A helical minibinder against PaaD

The binder covered a patch of beta sheet on the phenylacetic acid degradation protein PaaD from Agromyces. The strands presented small and hydrophobic side chains, along with glycines that left the backbone accessible, and arginines stood both on the sheet and in the adjoining loops. The binder was a helical miniprotein of 84 residues.

Target sequence: MTDAATEPAINREMMQRDRAAAWLGLVVERDDPGHAVVSMVVREEMTNGFGITHGGIVFALADTAFAISCNEDERVTVAAGADIAFLKSTVPGQTLTATAVRRTRSGRTGLYDVSVVDEHGEAVAEFRGRSISTNRTF

Starting binder sequence: GLTEEKRELMRFAYEGMLKSLDQLEEIVKKLPKKDRKRLMKELKRLRKNFRKKLKNIEKVTLEETDQSIDDYFDFYFEVIEKSQ

Predicted starting complex, target first:
Amino acid sequence: MTDAATEPAINREMMQRDRAAAWLGLVVERDDPGHAVVSMVVREEMTNGFGITHGGIVFALADTAFAISCNEDERVTVAAGADIAFLKSTVPGQTLTATAVRRTRSGRTGLYDVSVVDEHGEAVAEFRGRSISTNRTF
Amino acid sequence: GLTEEKRELMRFAYEGMLKSLDQLEEIVKKLPKKDRKRLMKELKRLRKNFRKKLKNIEKVTLEETDQSIDDYFDFYFEVIEKSQ
Repeated sequence: MTDAATEPAINREMMQRDRAAAWLGLVVERDDPGHAVVSMVVREEMTNGFGITHGGIVFALADTAFAISCNEDERVTVAAGADIAFLKSTVPGQTLTATAVRRTRSGRTGLYDVSVVDEHGEAVAEFRGRSISTNRTF
Repeated sequence: GLTEEKRELMRFAYEGMLKSLDQLEEIVKKLPKKDRKRLMKELKRLRKNFRKKLKNIEKVTLEETDQSIDDYFDFYFEVIEKSQ
């Protein structure tokens, strides 16, 4: 099963056991070293008290894309820090897509940008994650 | 040749590891005496080293930073393992 068409590992083991991602209904659209695309559909139970998507849910989507993109090799890489700017509220029924890309990598550390857009391509959030690679392997 | 972004990443890593060492210190203080003295000594050694690196960040190489990160995770995982 290791032909050229499977270079991107959408079916990566770290995602198989991710119960939070399963609950969120995340779909991994792309999984390349330093480049991940993840989408989800906003559900009614994901709203805050104002009836819009809870910021923590948007963060979880972006964080998942970040986590996939920064685990580029055999070392377990974790978040060392992240920040998010919320640009537009969303509501149940909308499809959100997070695109994470490597901005730079410096040995054990890395910096990744995640853009979250709605189904019309309008900016929903911007996320920046700082990664650190541990000395453990998968 | 470190770029400004890479230097900022290095600084962020040292700052984060130092804050993590403060939290790990609280765990080490609660360990049995046989581990507590040795691990506290190692923690203080790492803290001193990382503070020195941070003060001289412009002279710190990527290889030195990678070594510091490996040393940190060696310590981190040992503390977690002993605390279970």

The binder's first helix laid Glu5, Lys6, Leu9 and Phe12 across the sheet. Its third helix ran from target Ser106 past Ile132 to Arg136, presenting Leu62, Asp66, Ile69, Asp70, Phe73, Asp74 and Phe77. All structures and binding effects described here came from computation, and none was measured. Each trial mutated the best binder so far, called the baseline, and was compared with it.

The first trial changed aspartate 66 to asparagine, in the third helix, and the design ranked better. The aspartate had rested against target Gly107 and Arg108, forming a salt bridge with the arginine and a hydrogen bond to its backbone. Asparagine gave up the salt bridge and the glycine contact but kept the hydrogen bond and the packing on Arg108. Elsewhere, binder Glu5 reached target Thr104, binder Asp70 gained a backbone hydrogen bond with target Asn135, and binder Phe77 met target Thr134. The charge was apparently dispensable here, and Asn66 entered the baseline.

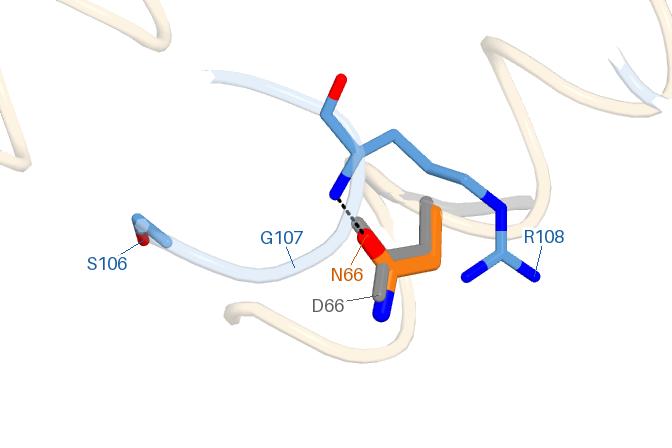
Aspartate 66 to asparagine, with the old side chain in gray, the new one in orange, and target Ser106, Gly107 and Arg108 in blue. Throughout, dashed lines are the polar contacts of just the one model drawn; the text goes by what most predictions agree on, which may be fewer bonds.

Next came phenylalanine 77 to proline, which scored far below the baseline. The ring had lain against target Thr134 and Arg136, and the variant could not be placed reliably on the target. Proline removes that broad surface and lacks the amide hydrogen that a helix needs, so it may have disturbed the third helix as well.

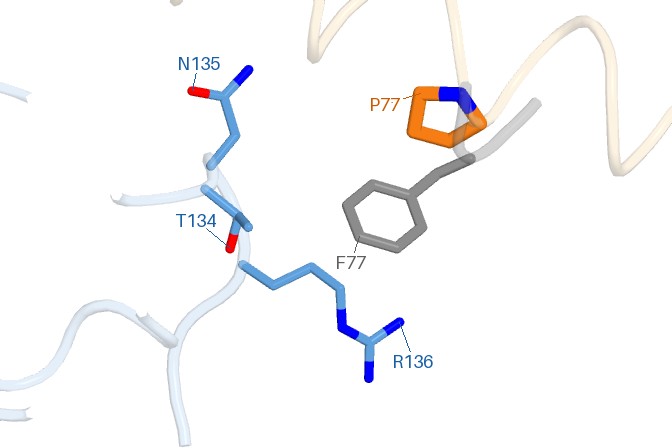
Phenylalanine 77 to proline, beside target Thr134, Asn135 and Arg136.

With glutamate 5 to serine, in the first helix, computed binding went down. The glutamate had touched target Arg103, Thr104 and Leu111 and paired with the charge of Arg103. Serine, presumably too short to reach, held no lasting contact. A salt bridge between binder Glu81 and target Arg136 also disappeared.

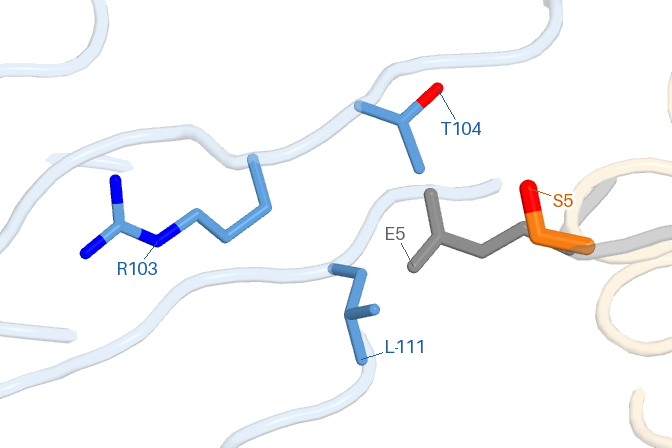
Glutamate 5 to serine, near target Arg103, Thr104 and Leu111.

The fourth trial, aspartate 70 to threonine, ranked far worse. From the third helix, the aspartate had formed salt bridges with target Arg75 and Arg108, besides its backbone hydrogen bond with Asn135. The variant had no dependable docking arrangement. Threonine is neutral and a poorer fit between positive charges, which likely explains the loss.

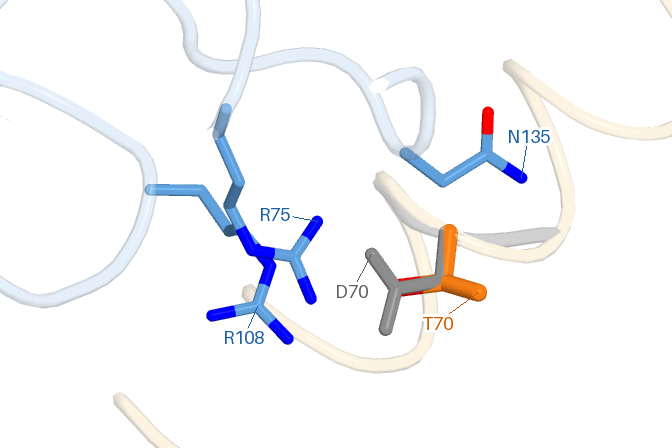
Aspartate 70 to threonine, overlaid on the baseline pose with target Arg75, Arg108 and Asn135.

Changing phenylalanine 73 to glutamine, one turn along, sent computed binding sharply down. The phenylalanine had covered target Ile132 and Thr134, and without it the binder's position became uncertain. A flexible polar amide is probably a poor substitute for a flat hydrophobic ring on that surface.

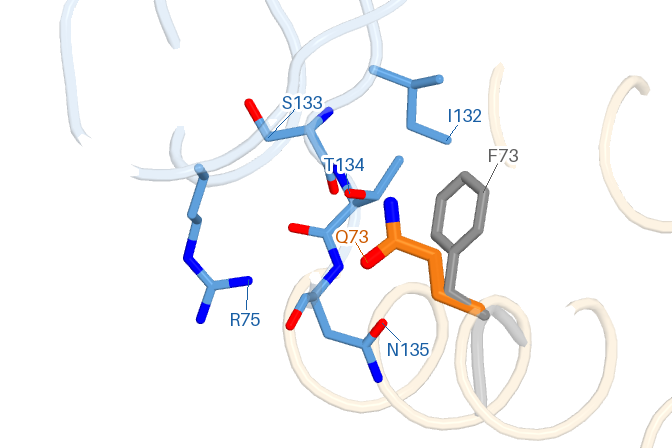
Phenylalanine 73 to glutamine, overlaid on the baseline pose with target Arg75 and Ile132 through Asn135.

The mutation of phenylalanine 77 to tyrosine scored below the baseline. Tyrosine stayed against target Arg136 but lost the contact with Thr134. The two rings differ only by a hydroxyl, whose bulk or need for water may have shifted the side chain without earning a hydrogen bond to the target.

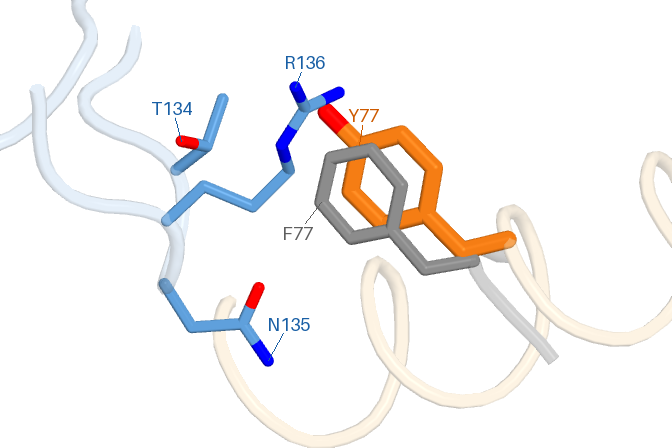
Phenylalanine 77 to tyrosine, beside target Thr134, Asn135 and Arg136.

In the seventh trial, isoleucine 69 to leucine ranked far worse. This third-helix isoleucine had fitted against target Arg108 and Ile132, whereas the leucine variant gave no well-defined complex. Since the two residues are equal in size and similarly hydrophobic, the result suggests that the site was sensitive to where the side chain branched.

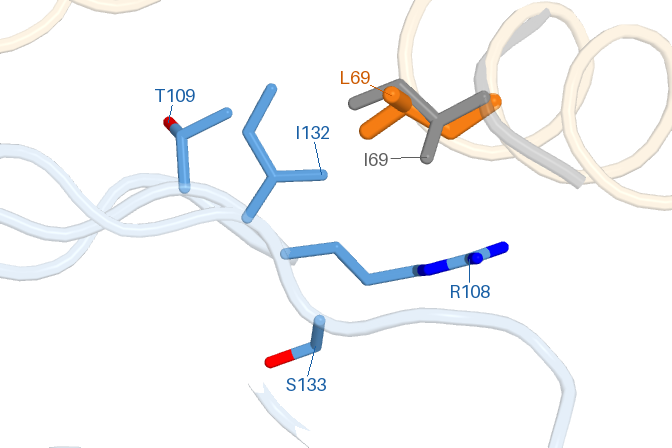
Isoleucine 69 to leucine, among target Arg108, Thr109, Ile132 and Ser133.

Leucine 9 to methionine followed, in the first helix, and computed binding went up. Leucine had sat on target Thr109, Gly110, Leu111 and Arg130. Methionine kept the contacts along Thr109 to Leu111 and exchanged Arg130 for Thr104. Its longer, unbranched chain may have settled more easily into the shallow space over the glycine. Met9 joined Asn66 in the baseline.

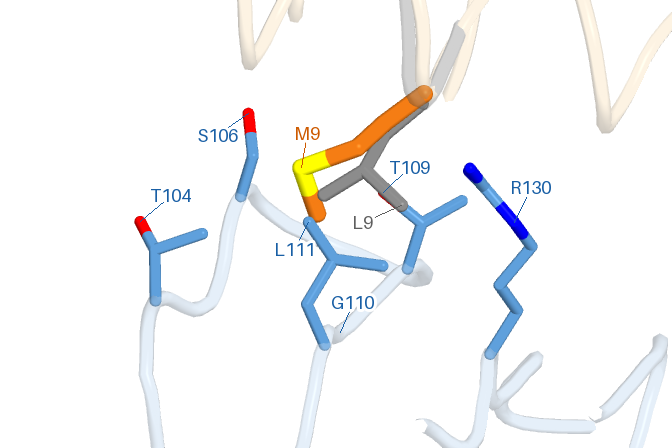
Leucine 9 to methionine, with target Thr104, Ser106, Thr109, Gly110, Leu111 and Arg130.

The ninth trial combined lysine 6 to glutamine, asparagine 66 to arginine and aspartate 70 to glutamate, and it scored far below the baseline. Binder Lys6 had leaned on target Ser106, while the other two residues had engaged target Arg108, with the aspartate also bridging to Arg75. No trustworthy pose emerged. The new arginine could have been repelled by Arg108, and the longer acid could have misplaced its charge, but these effects could not be separated.

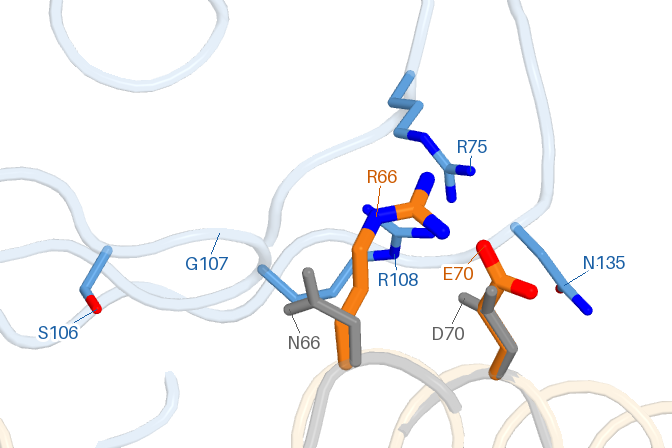
Asparagine 66 to arginine and aspartate 70 to glutamate, overlaid on the baseline pose with target Arg75, Ser106 through Arg108, and Asn135.

When isoleucine 69 was changed to tyrosine, computed binding fell steeply. The packing against target Arg108 and Ile132 gave way to an unresolved placement of the binder. A large ring probably did not fit, which agreed with the strict shape preference suggested by leucine.

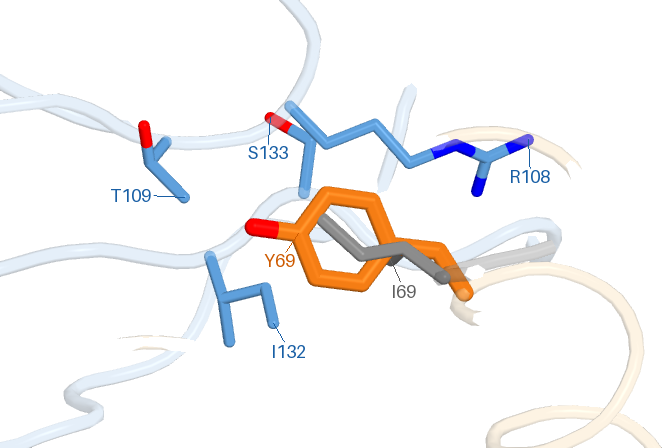
Isoleucine 69 to tyrosine, among target Arg108, Thr109, Ile132 and Ser133.

Together, alanine 13 to valine, asparagine 66 to phenylalanine and phenylalanine 77 to tyrosine ranked far worse. In the baseline, the first-helix alanine had only grazed target Thr109 and Ile132, the asparagine had bonded to the backbone of target Arg108, and the phenylalanine had met target Thr134 and Arg136. The variant found no convincing position. Tyrosine had already been unfavorable alone, and a phenyl ring cannot make the asparagine's hydrogen bond, though each mutation's share remained unknown.

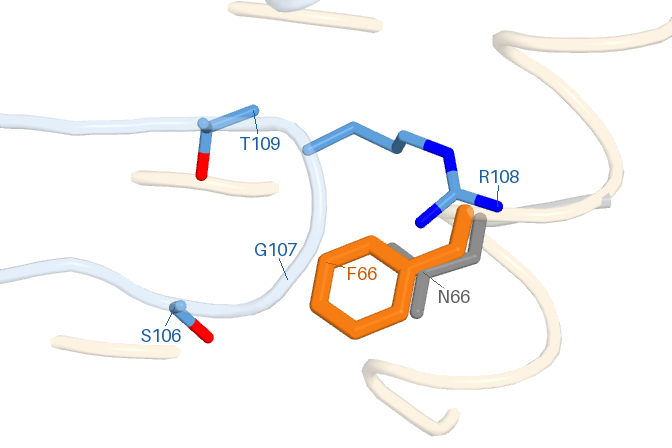
Asparagine 66 to phenylalanine, overlaid on the baseline pose with target Ser106 through Thr109.

The twelfth trial made glutamate 5 to histidine, phenylalanine 12 to alanine and aspartate 70 to glutamate, and computed binding dropped a long way. The complex was too uncertain to show new contacts. The mutations removed the acid paired with target Arg103, took away the first-helix ring covering target Ala80, Gly81 and Arg130, and lengthened the acid held by target Arg75 and Arg108. Any of these could have contributed.

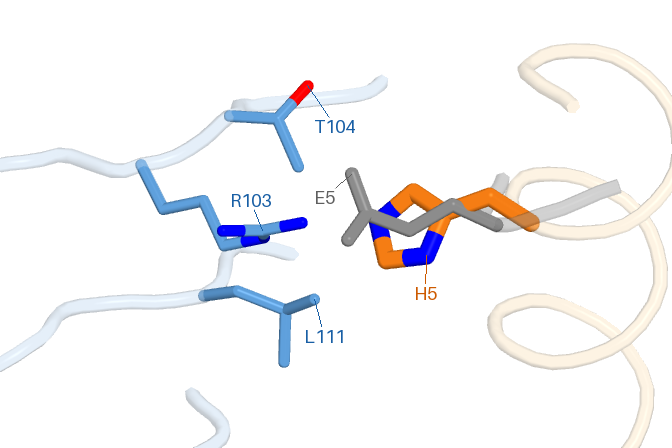
Glutamate 5 to histidine, overlaid on the baseline pose with target Arg103, Thr104 and Leu111.

Phenylalanine 73 to tryptophan scored about level with the baseline. The larger ring kept target Thr134, left Ile132, reached Val78 and Asn135, and made a hydrogen bond to the backbone of Ser133, as an indole nitrogen can. Meanwhile, binder Phe77 lost target Thr134. Gains and losses seem to have cancelled, and the baseline kept its phenylalanine.

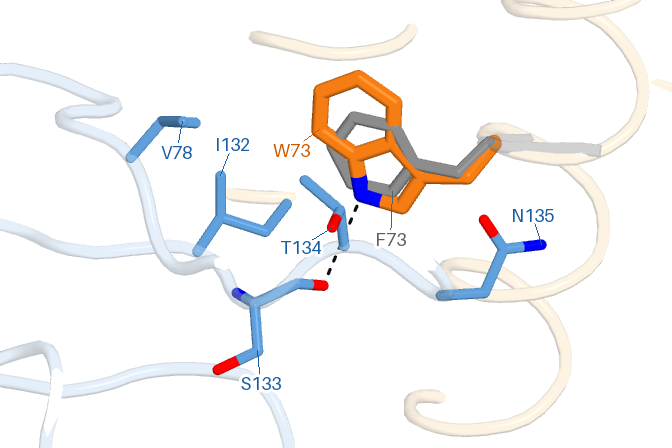
Phenylalanine 73 to tryptophan, with target Val78 and Ile132 through Asn135.

With asparagine 66 to glutamate, the design ranked worse. Glutamate still lay against target Arg108 but made no hydrogen bond to its backbone. Binder Met9 picked up target Arg105 and Ser106, while binder Asp70 lost its salt bridge to target Arg75 and binder Phe77 slipped off target Thr134. Both aspartate and asparagine had made the backbone bond, so glutamate was plausibly too long.

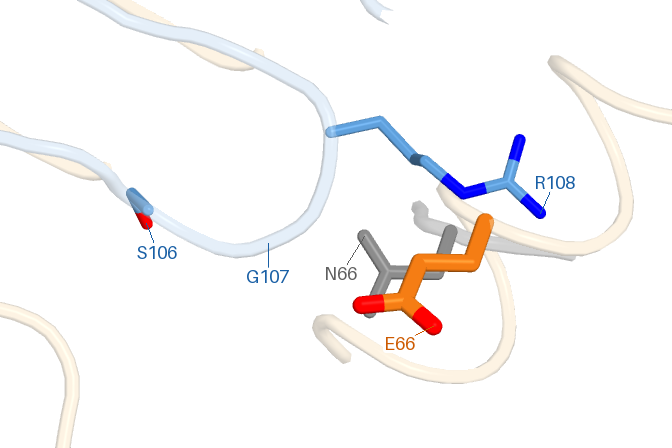
Asparagine 66 to glutamate, beside target Ser106, Gly107 and Arg108.

The mutation of threonine 61 to serine left computed binding essentially unchanged. This position lay in a binder loop, where neither residue made a persistent contact with the target, so the missing methyl group probably mattered little. The serine was not kept.

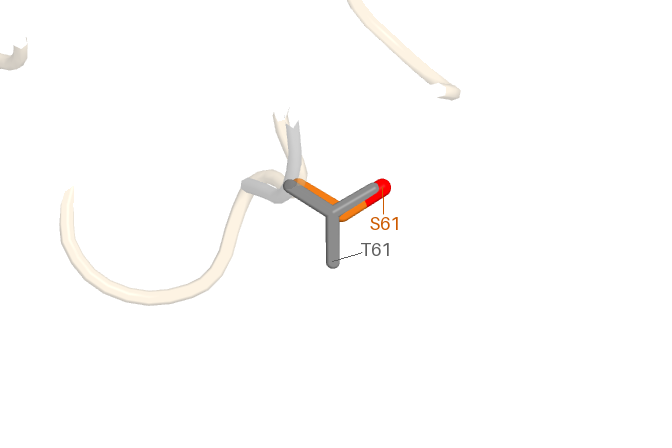
Threonine 61 to serine, with no target residue near enough to be drawn.

The sixteenth trial combined lysine 6 to glutamine, lysine 19 to arginine and phenylalanine 73 to tryptophan, and it scored above the baseline. Where binder Lys6 had rested on target Ser106, glutamine only brushed Thr104 and Ser106. Position 19, farther along the first helix, had no stable contact before or after. Tryptophan again traded target Ile132 for Val78, kept Thr134 and bonded to the backbone of Ser133. Binder Glu5 gained a hydrogen bond to target Thr104, and binder Phe77 lost target Thr134. Because tryptophan alone had been neutral, the gain seems to have needed at least one of its companions, though the contacts did not show which. All three entered the baseline.

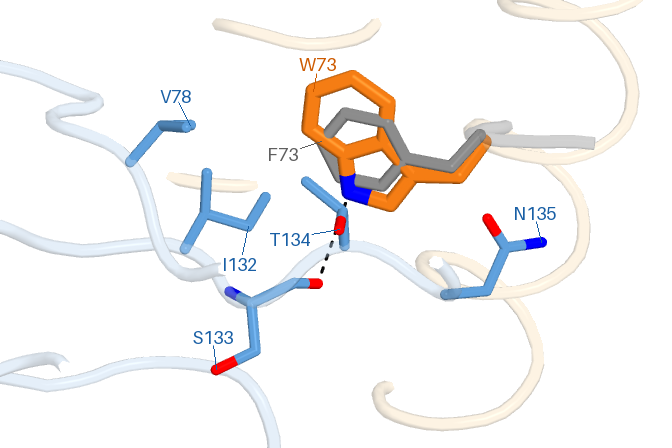
Phenylalanine 73 to tryptophan, beside target Val78, Ile132, Ser133, Thr134 and Asn135.

A trial of glutamate 5 to isoleucine, isoleucine 69 to valine and phenylalanine 77 to leucine ranked far worse. No reliable binding geometry was found. Isoleucine could supply neither the salt bridge to target Arg103 nor the hydrogen bond to Thr104, valine offered less surface to target Arg108 and Ile132, and leucine replaced the ring against target Arg136. The loss could not be assigned to one mutation.

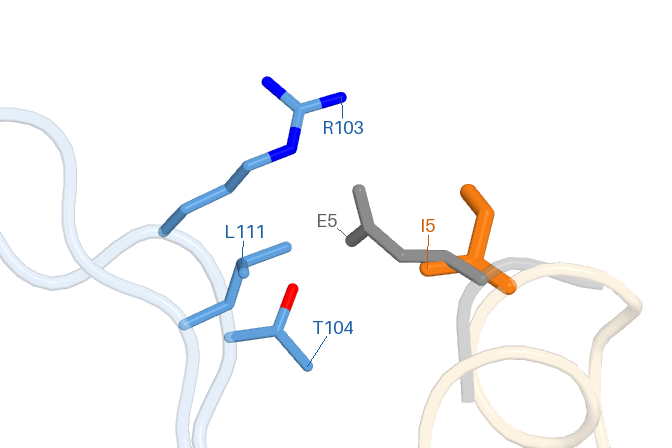
Glutamate 5 to isoleucine, overlaid on the baseline pose with target Arg103, Thr104 and Leu111.

The best design was that of the sixteenth trial, carrying Gln6, Met9, Arg19, Asn66 and Trp73. It ranked far better than the starting binder, and its interface was predicted with confidence.

Final binder sequence: GLTEEQREMMRFAYEGMLRSLDQLEEIVKKLPKKDRKRLMKELKRLRKNFRKKLKNIEKVTLEETNQSIDDYWDFYFEVIEKSQ

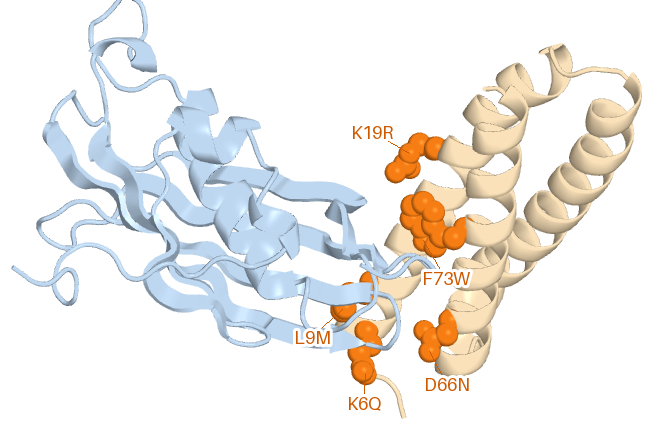
The whole final complex, with the target in pale blue, the binder in pale orange and the side chains that differ from the start as orange spheres.

On the binder's third helix, the predictions favored a short neutral amide at 66 for the backbone of target Arg108, isoleucine at 69 against target Arg108 and Ile132, and aspartate at 70 between target Arg75 and Arg108. They also favored an aromatic ring at 73, either phenylalanine or tryptophan, and phenylalanine at 77 against target Arg136. On the first helix, they favored glutamate at 5 for target Arg103 and methionine at 9 over target Gly110. Binder Phe12, Leu62 and Asp74 completed the interface, near target Ala80, Ser106 and Asn135 respectively, but none was tested alone.

The predictions argued most strongly against leucine or tyrosine at 69, threonine in place of the acid at 70, glutamine in place of the ring at 73, and proline at 77. Serine at 5, glutamate at 66 and tyrosine at 77 were less costly but still unfavorable. Although this surface was rich in arginine, negative charge appeared to help only where it was well placed, and predicted binding also depended closely on side-chain length and shape.